# Nanobody design against a secreted protein from Actinomycetes

Target, a secreted protein from Actinomycetes (possibly one domain of it): MNTELVSRTGTVPEQMIPTSPGDVLEGAVEYALAAVRPSERLDEVSNARQAEESLVDALRRTEPSADDALEQAVACAEAAAEHLRYGEFQEARLLLVAARGQLVRSHTRRR

Starting nanobody, numbered sequentially like the target and not by an antibody scheme: QVQLVESGGGLVQAGGSLRLSCAASERKLRYYDTGWFRQAPGKEREFVAAIRLFGGGTDYADSVKGRFTISRDNNKNTISLQMNSLKPEDTAVYYCAAESGTRLSRGPDDYEHWGQGTQVTVSS

Predicted structure:
Amino acid sequence: MNTELVSRTGTVPEQMIPTSPGDVLEGAVEYALAAVRPSERLDEVSNARQAEESLVDALRRTEPSADDALEQAVACAEAAAEHLRYGEFQEARLLLVAARGQLVRSHTRRR
Amino acid sequence: QVQLVESGGGLVQAGGSLRLSCAASERKLRYYDTGWFRQAPGKEREFVAAIRLFGGGTDYADSVKGRFTISRDNNKNTISLQMNSLKPEDTAVYYCAAESGTRLSRGPDDYEHWGQGTQVTVSS
């Protein structure tokens, strides 16, 4: 399950703006996971560059938090972005999975 | 969006030292390639030093190598420029700059965010 909103009172438009720090980072982590699939395809490097850029942009927008799970997700995403920069895609993927797990923990605590 | 603020400028005698600091309004500097530029009166803005995101290293203009050291303070989300063995030709307004691209660049046109500058004056 991805970044679906739990509200059923209305459909969020395509232009939805995230309302919390974790929402922006969650989107970037999911995008990066899709981009860094185990593959020998030539476009993998371009996808990894885009994924790194997306993660770094989300990290820039993620404010410090007292939520330990969110801070762990930030640390994992930061490390994943570094690995993407150096072409270490399997390491990056493992960290992105860890970041996603921490983001799930963060959402559960807020709900 | 990023607001950069330089500090640490001033008047110093030749041979002296100064330390400049650059802070962001948020914890954003650690996610940018950041650097220092300077501009003397009547001259174009010139590259001084840069520090790369994710431990990608540092870069220095030839005129400052061995005298200036750029560093990042992770605890304070700042970058600093330690300037030793200052010379009158180092007199300039020093600017902190940040850029979000993945290219290594010494060109000022490649930097998206700039501070207002801090004056450094080195007297003979």
């Amino acid at each position: 399950m991805n970044t679906e909103l739990v509200s059923r009172t209305g459909t969020v438009p395509e232009q939805m703006i995230p309302t919390s720090p974790g929402d922006v980072l969650e989107g970037a982590v999911e995008y990066a996971l899709a981009a860094v699939r185990p593959s020998e395809r030539l476009d993998e490097v371009s996808n990894a560059r885009q994924a790194e850029e997306s993660l770094v942009d989300a990290l820039r927008r993620t404010e410090p938090s007292a939520d330990d799970a969110l801070e762990q997700a930030v640390a994992c995403a930061e490390a994943a972005a570094e690995h993407l920069r150096y072409g270490e895609f399997q390491e990056a993927r493992l960290l992105l999975v860890a970041a996603r797990g921490q983001l799930v923990r963060s959402h559960t605590r807020r709900r | 969006q990023v607001q950069l603020v330089e500090s640490g400028g001033g008047l110093v005698q030749a041979g002296g030292s100064l330390r400049l600091s650059c802070a962001a309004s948020e914890r954003k500097l650690r996610y940018y390639d950041t650097g220092w530029f300077r501009q003397a009166p009547g001259k174009e803005r010139e590259f001084v030093a840069a520090i790369r995101l994710f431990g990608g290293g540092t870069d220095y203009a030839d005129s400052v190598k061995g005298r200036f050291t750029i560093s990042r303070d992770n605890n304070k989300n700042t970058i600093s420029l330690q300037m030793n063995s200052l010379k009158p030709e180092d007199t300039a307004v020093y600017y902190c700059a940040a850029e979000s691209g993945t290219r290594l660049s010494r060109g000022p046109d490649d930097y998206e965010h700039w501070g207002q500058g801090t004056q450094v004056t080195v007297s003979s």

All structures and binding effects described here are computed, and however plausible they seem, none has been measured.

Round 1. Y31K replaces a CDR1 tyrosine that lies against target Leu59, Arg60 and Glu78 and makes a backbone hydrogen bond with Arg60. If this mutation is introduced, binding is predicted to weaken greatly, so the starting design stays. The variant has no reliable docked position. Lysine probably cannot replace the ring's nonpolar surface, and it brings a positive charge close to Arg60.

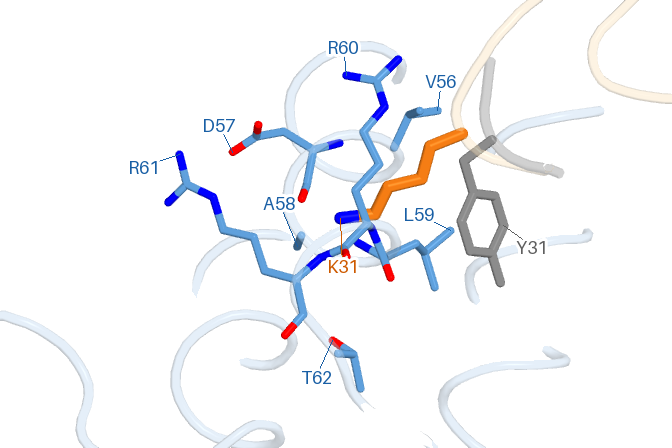
Y31K laid onto the earlier design's pose near target Leu59 and Arg60, with the old side chain gray, the new one orange and target residues blue. These views use one predicted model apiece and draw its polar contacts as dashes; only those that persist from model to model count as bonds in the text.

Round 2. K28T changes a CDR1 lysine that only grazes target Arg60. The predicted consequence is essentially preserved binding, and the mutation is not kept. Thr28 makes no lasting contact, while binder Arg27 gains a hydrogen bond to the backbone of target Thr62. Position 28 appears too peripheral to matter much.

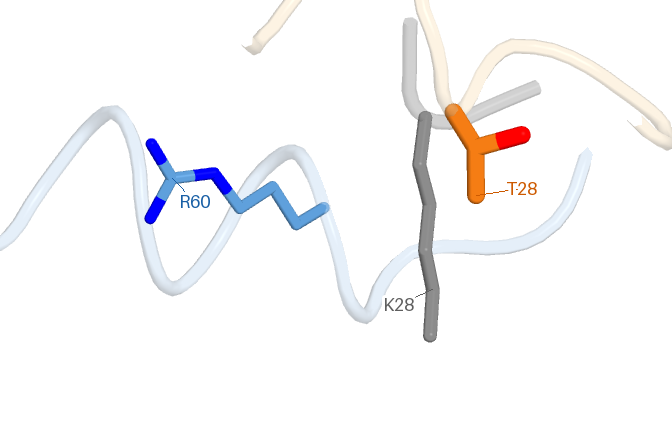
K28T beside target Arg60.

Round 3. F54L+G101S+R103E alters CDR2 and CDR3. Phe54 rests on target Val56, Ala81, Glu82 and Arg85, with a backbone hydrogen bond to Tyr86, whereas Gly101 and Arg103 have no stable partners. The model suggests that affinity is far higher than before, and this becomes the best design so far. Leu54 sits against target Glu78 and Glu82, binder Gly55 gains a backbone hydrogen bond to Glu82, and Glu103 forms a salt bridge with target Arg49. Ser101 stays out of contact. A better-fitting CDR2 and a complementary charge may both help, but this round cannot separate them.

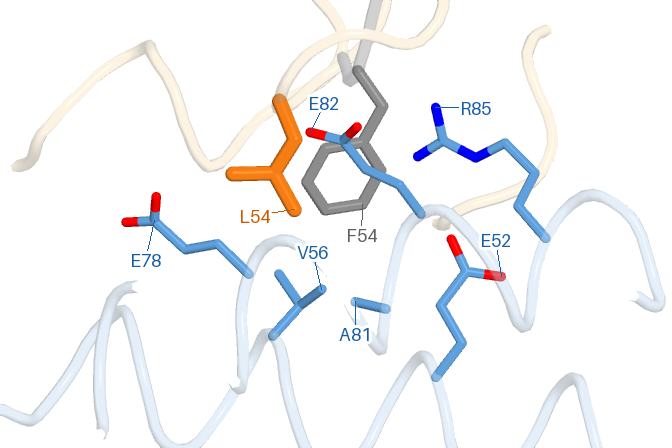
F54L among target Val56, Glu78, Ala81, Glu82 and Arg85.

Round 4. D33T replaces a CDR1 aspartate that has no persistent contact with the target. The predicted binding call is a gain, and the mutation is carried forward. Thr33 has no such contact either, but other residues rearrange. Binder Arg52 forms a salt bridge with target Glu52, Glu103 switches from target Arg49 to Arg85, and the backbone hydrogen bonds of binder Leu53 and Gly55 disappear. The effect seems indirect, perhaps because removing a negative charge frees Arg52 to engage the target.

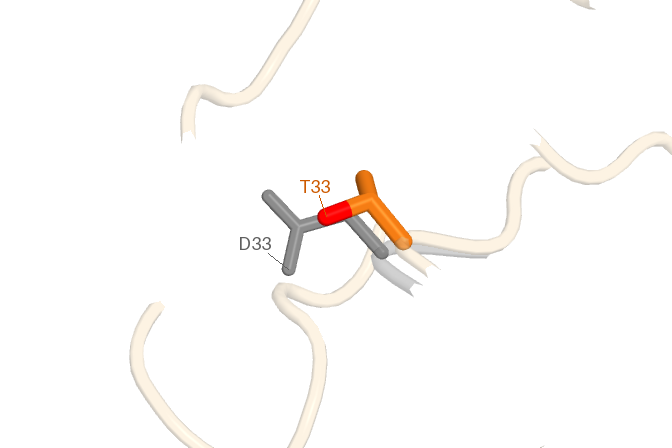
D33T, with no target residue close enough to be drawn.

Round 5. R30K exchanges the CDR1 arginine that forms a salt bridge with target Glu78. On this prediction, binding would be little different, and Arg30 is retained. Lys30 makes the same bridge, and binder Glu103 regains its pairing with target Arg49. A positive charge in either form seems sufficient opposite Glu78.

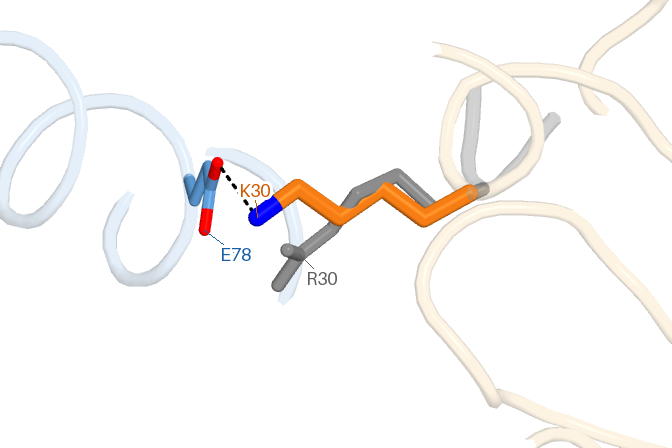
R30K opposite target Glu78.

Round 6. Y32K removes the CDR1 ring that leans on target Arg60. With this mutation in the binder, binding is expected to weaken sharply, and the best design so far stands. No dependable complex emerges. An aromatic face can stack against arginine, whereas lysine probably gives up that packing and adds repulsion.

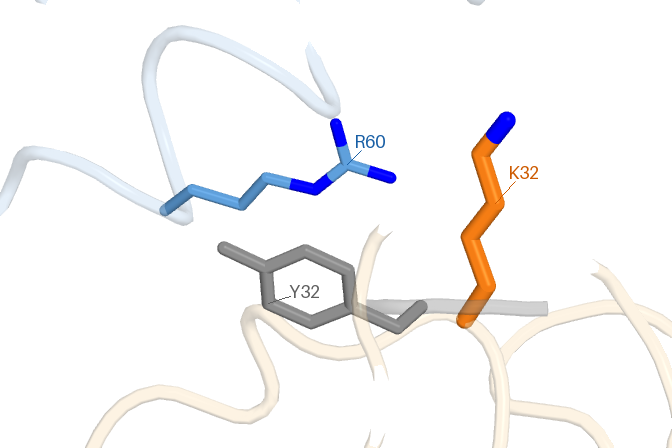
Y32K next to target Arg60.

Round 7. L53Q+G56L+T102I changes Leu53, which contacts target Val56, Gly56, which skims target Glu82 and Tyr86, and Thr102, which lies against target Glu52 and Glu53. The computed consequence is greatly weakened binding, and the set is dropped. Gln53 still meets Val56, Leu56 presses on Glu82 and Arg85, and Ile102 adds target Arg49 to its neighbors. Binder Glu103 also bridges to Arg49, but Leu54 loses Glu82. Added bulk may displace CDR2, and isoleucine may suit the glutamates less than threonine does, though no single mutation can be blamed.

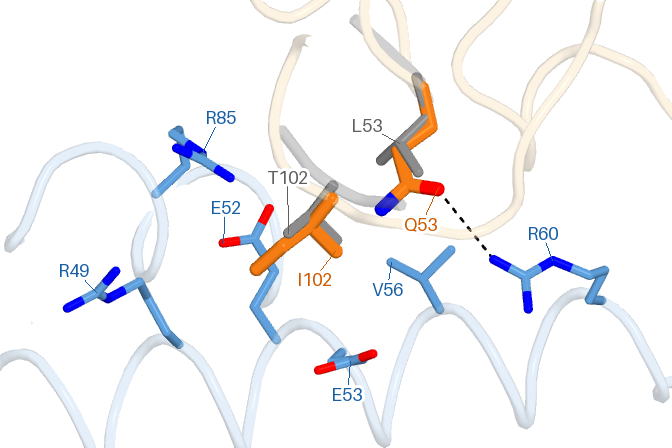
T102I and L53Q near target Arg49, Glu52, Glu53 and Val56.

Round 8. K28S+Y31N alters Lys28, at the fringe of target Arg60 and Pro64, and Tyr31, which now hydrogen-bonds to Glu78 in addition to its earlier contacts. The model puts affinity far lower than before, so neither mutation is kept. The nanobody cannot be placed with confidence. Since position 28 tolerates threonine, the likelier cause is Asn31, which is small and polar for a site beside target Leu59.

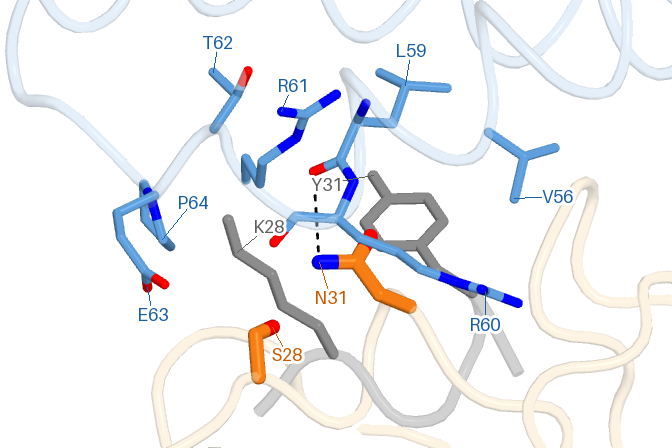
Y31N and K28S near target Leu59, Arg60 and Pro64.

Round 9. Y31L puts an aliphatic side chain in place of the tyrosine that spans target Leu59, Arg60 and Glu78. The predicted call is no appreciable change, and Tyr31 stays. Leu31 keeps the packing against Leu59 and Arg60 and the backbone hydrogen bond, but loses Glu78, while binder Arg27 gains a salt bridge to target Glu63. Set beside the lysine and asparagine variants, this suggests that nonpolar bulk matters more here than the ring or its hydroxyl.

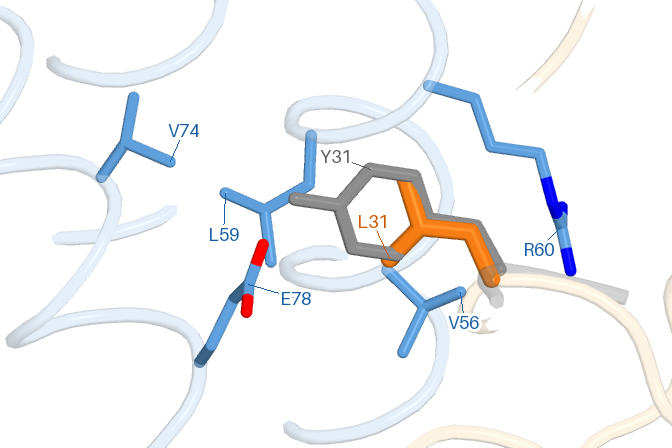
Y31L among target Val56, Leu59, Arg60, Val74 and Glu78.

Round 10. Y31L+L54P+G56H pairs the same Tyr31 mutation with changes to Leu54, seated on target Glu78 and Glu82, and Gly56, at the edge of Glu82 and Tyr86. On this prediction, the combination would make binding much weaker, and it is set aside. No convincing pose remains. Because Y31L alone is tolerated, suspicion falls on CDR2, where proline may distort the backbone or histidine may crowd it.

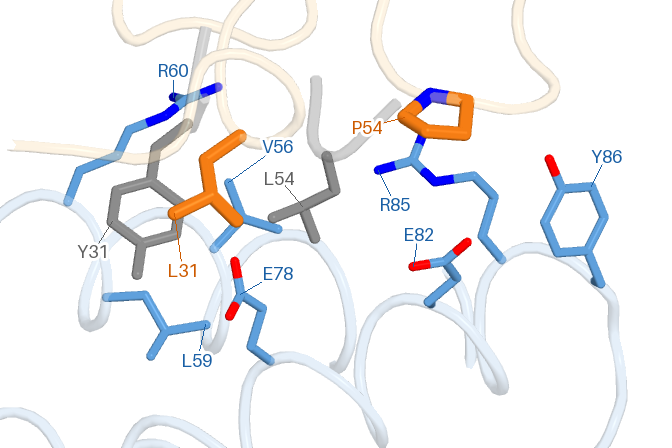
Y31L and L54P near target Leu59, Arg60, Glu78 and Glu82.

Round 11. T102N+E103W replaces Thr102, which rests against target Glu52 and Glu53, and Glu103, the salt-bridge partner of target Arg85. If both are introduced, modelled binding weakens greatly, and the best design so far is unchanged. Asn102 only brushes the glutamates, and Trp103 hardly reaches target Arg49. Binder Leu53 recovers a backbone hydrogen bond to Arg85, but binder Arg52 loses its bridge to Glu52. Looser packing and the loss of paired charges together offer a likely explanation.

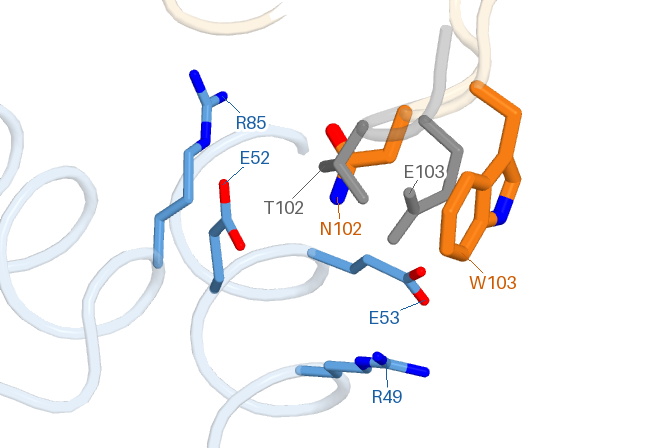
T102N and E103W near target Arg49, Glu52, Glu53 and Arg85.

Round 12. Y32E substitutes an acid for the tyrosine lying on target Arg60. The predicted consequence is severely weakened binding, so Tyr32 is kept. Although glutamate could in principle pair with arginine, the variant finds no trustworthy binding position. With both charges faring poorly here, the ring's packing seems more important than charge complementarity.

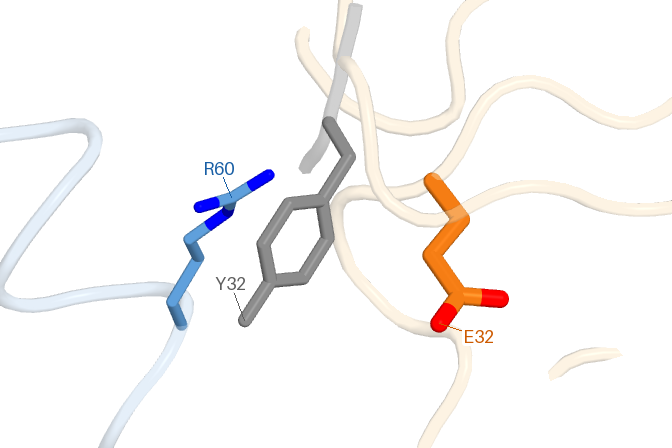
Y32E next to target Arg60.

Round 13. L53P+G57E changes two CDR2 residues, Leu53, which contacts target Val56, and Gly57, which has no regular partner. The model suggests that affinity is higher than before, and the pair joins the best design so far. Pro53 only skims target Glu82, and Glu57 only skims Tyr86. However, binder Gly55 regains its backbone hydrogen bond to Glu82, and Thr102 gains side-chain and backbone hydrogen bonding with target Glu53. The benefit may come from reseated loops, possibly stiffened by proline, but neither mutation is tested alone.

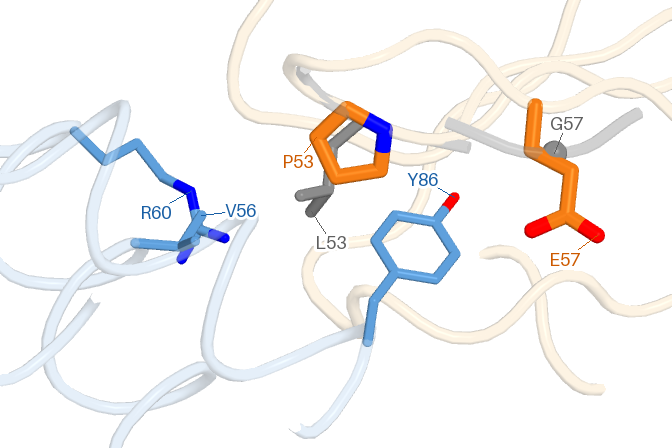
L53P and G57E with target Val56, Arg60 and Tyr86.

Round 14. Y32I+E57P replaces Tyr32, on target Arg60, and Glu57, in marginal contact with target Tyr86. The computed binding call is a large loss, and both mutations are discarded. The complex has no well-defined arrangement. Isoleucine is nonpolar but lacks a flat face, so the result fits a need for a ring at position 32, although Pro57 could also disturb CDR2.

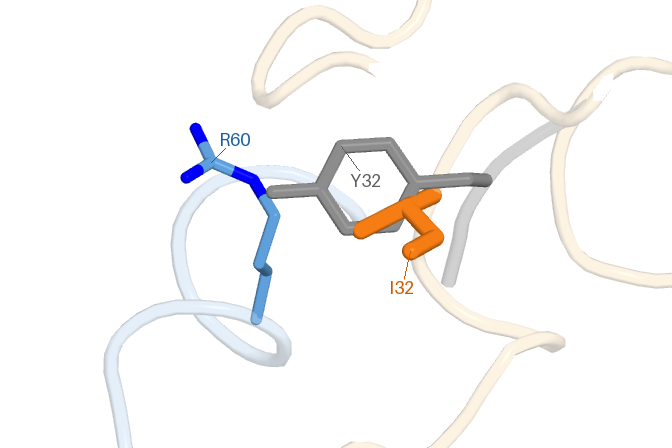
Y32I next to target Arg60.

Round 15. S101G+E103R restores the starting residues at Ser101, which lightly touches target Glu53, and Glu103, which pairs with target Arg85. On this prediction, binding would be weaker, and the reversions are not adopted. Gly101 makes no stable contact. Arg103 bridges to target Glu52 but lies against the like charges of Arg49 and Arg85. Binder Glu57 picks up a salt bridge to Arg85, while Thr102 loses its hydrogen bonds to Glu53 and Arg85. Repulsion probably unsettles CDR3, though glycine's flexibility may contribute.

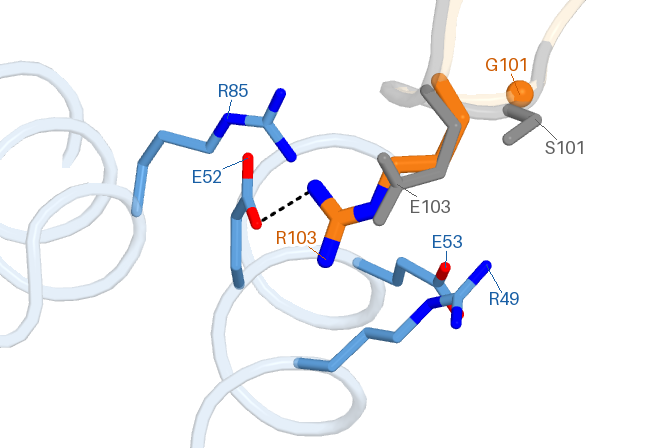
E103R and S101G near target Arg49, Glu52, Glu53 and Arg85.

Round 16. Y31E+L54R places charges at Tyr31, which contacts target Leu59, Arg60 and Glu78, and at Leu54, which contacts Glu78 and Glu82. With these mutations, binding is predicted to weaken greatly, and the best design so far holds. No reliable pose is found. Each new residue has an opposite charge nearby, yet that probably cannot repay the lost nonpolar packing. Their separate effects are unknown.

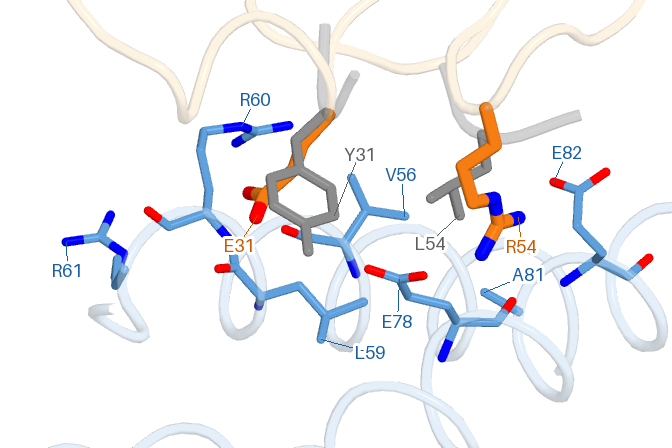
Y31E and L54R laid onto the earlier design's pose near target Leu59, Arg60, Glu78 and Glu82.

Round 17. L54F returns the original phenylalanine in place of the leucine seated on target Glu78 and Glu82. The predicted consequence is much weaker binding, so Leu54 stays. Phe54 lies against target Val56, Leu59 and Glu78 and leaves Glu82, while binder Thr102 loses its packing on Glu52 and its hydrogen bond to Arg85. The larger ring appears to shift the nanobody at the expense of CDR3. This supports a role for F54L in round 3, although neighboring residues have changed since.

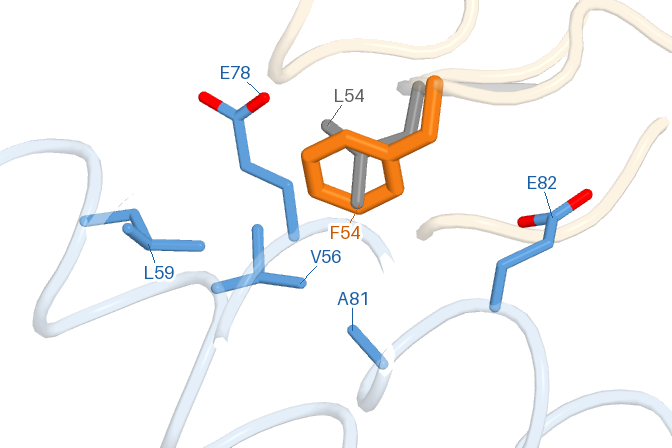
L54F among target Val56, Leu59, Glu78, Ala81 and Glu82.

The best design overall comes from round 13 and carries D33T+L53P+F54L+G57E+G101S+R103E. It is predicted to bind far better than the starting nanobody, through a confidently modelled interface.

Final sequence: QVQLVESGGGLVQAGGSLRLSCAASERKLRYYTTGWFRQAPGKEREFVAAIRPLGGETDYADSVKGRFTISRDNNKNTISLQMNSLKPEDTAVYYCAAESSTELSRGPDDYEHWGQGTQVTVSS

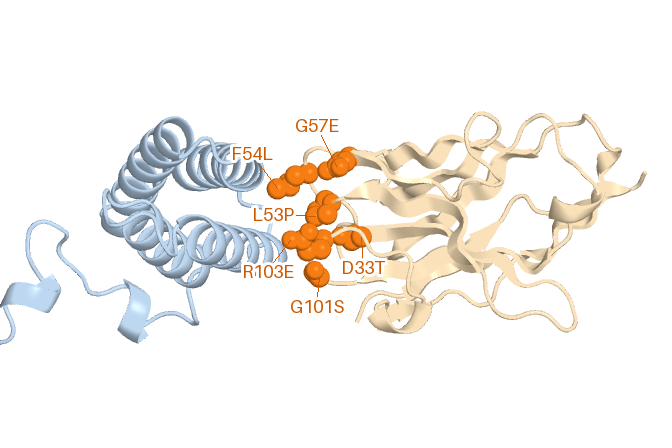
The whole final complex, with the target pale blue, the binder pale orange and side chains that differ from the start shown as orange spheres.

On this largely helical, highly charged target surface, the predictions favor close packing supported by matched charges. In CDR1, they favor tyrosine or leucine at position 31 against target Leu59 and Arg60, tyrosine at 32 on Arg60, and arginine or lysine at 30 opposite Glu78. Threonine is preferred to aspartate at 33, apparently for indirect reasons.

In CDR2, they favor leucine at 54 against target Glu78 and Glu82, alongside Gly55, whose backbone bonds to Glu82, and the Pro53 and Glu57 pair. Binder Arg52, never varied, bridges target Glu52 and Glu82 despite lying close to Arg85. In CDR3, they favor threonine at 102, packing on target Val56 and hydrogen-bonding with Glu52, Glu53 and Arg85, and glutamate at 103 opposite Arg85. Binder Ser100 adds a backbone hydrogen bond to target Arg60.

The predictions disfavor lysine at binder position 31, either charge at 32 and phenylalanine at 54. Less certainly, since these appear only in combinations, they disfavor asparagine or glutamate at 31, isoleucine at 32, proline or arginine at 54, bulky replacements for Gly56, and replacing Thr102 or Glu103. A nearby opposite charge is not, in these models, reason enough to give up a well-packed side chain.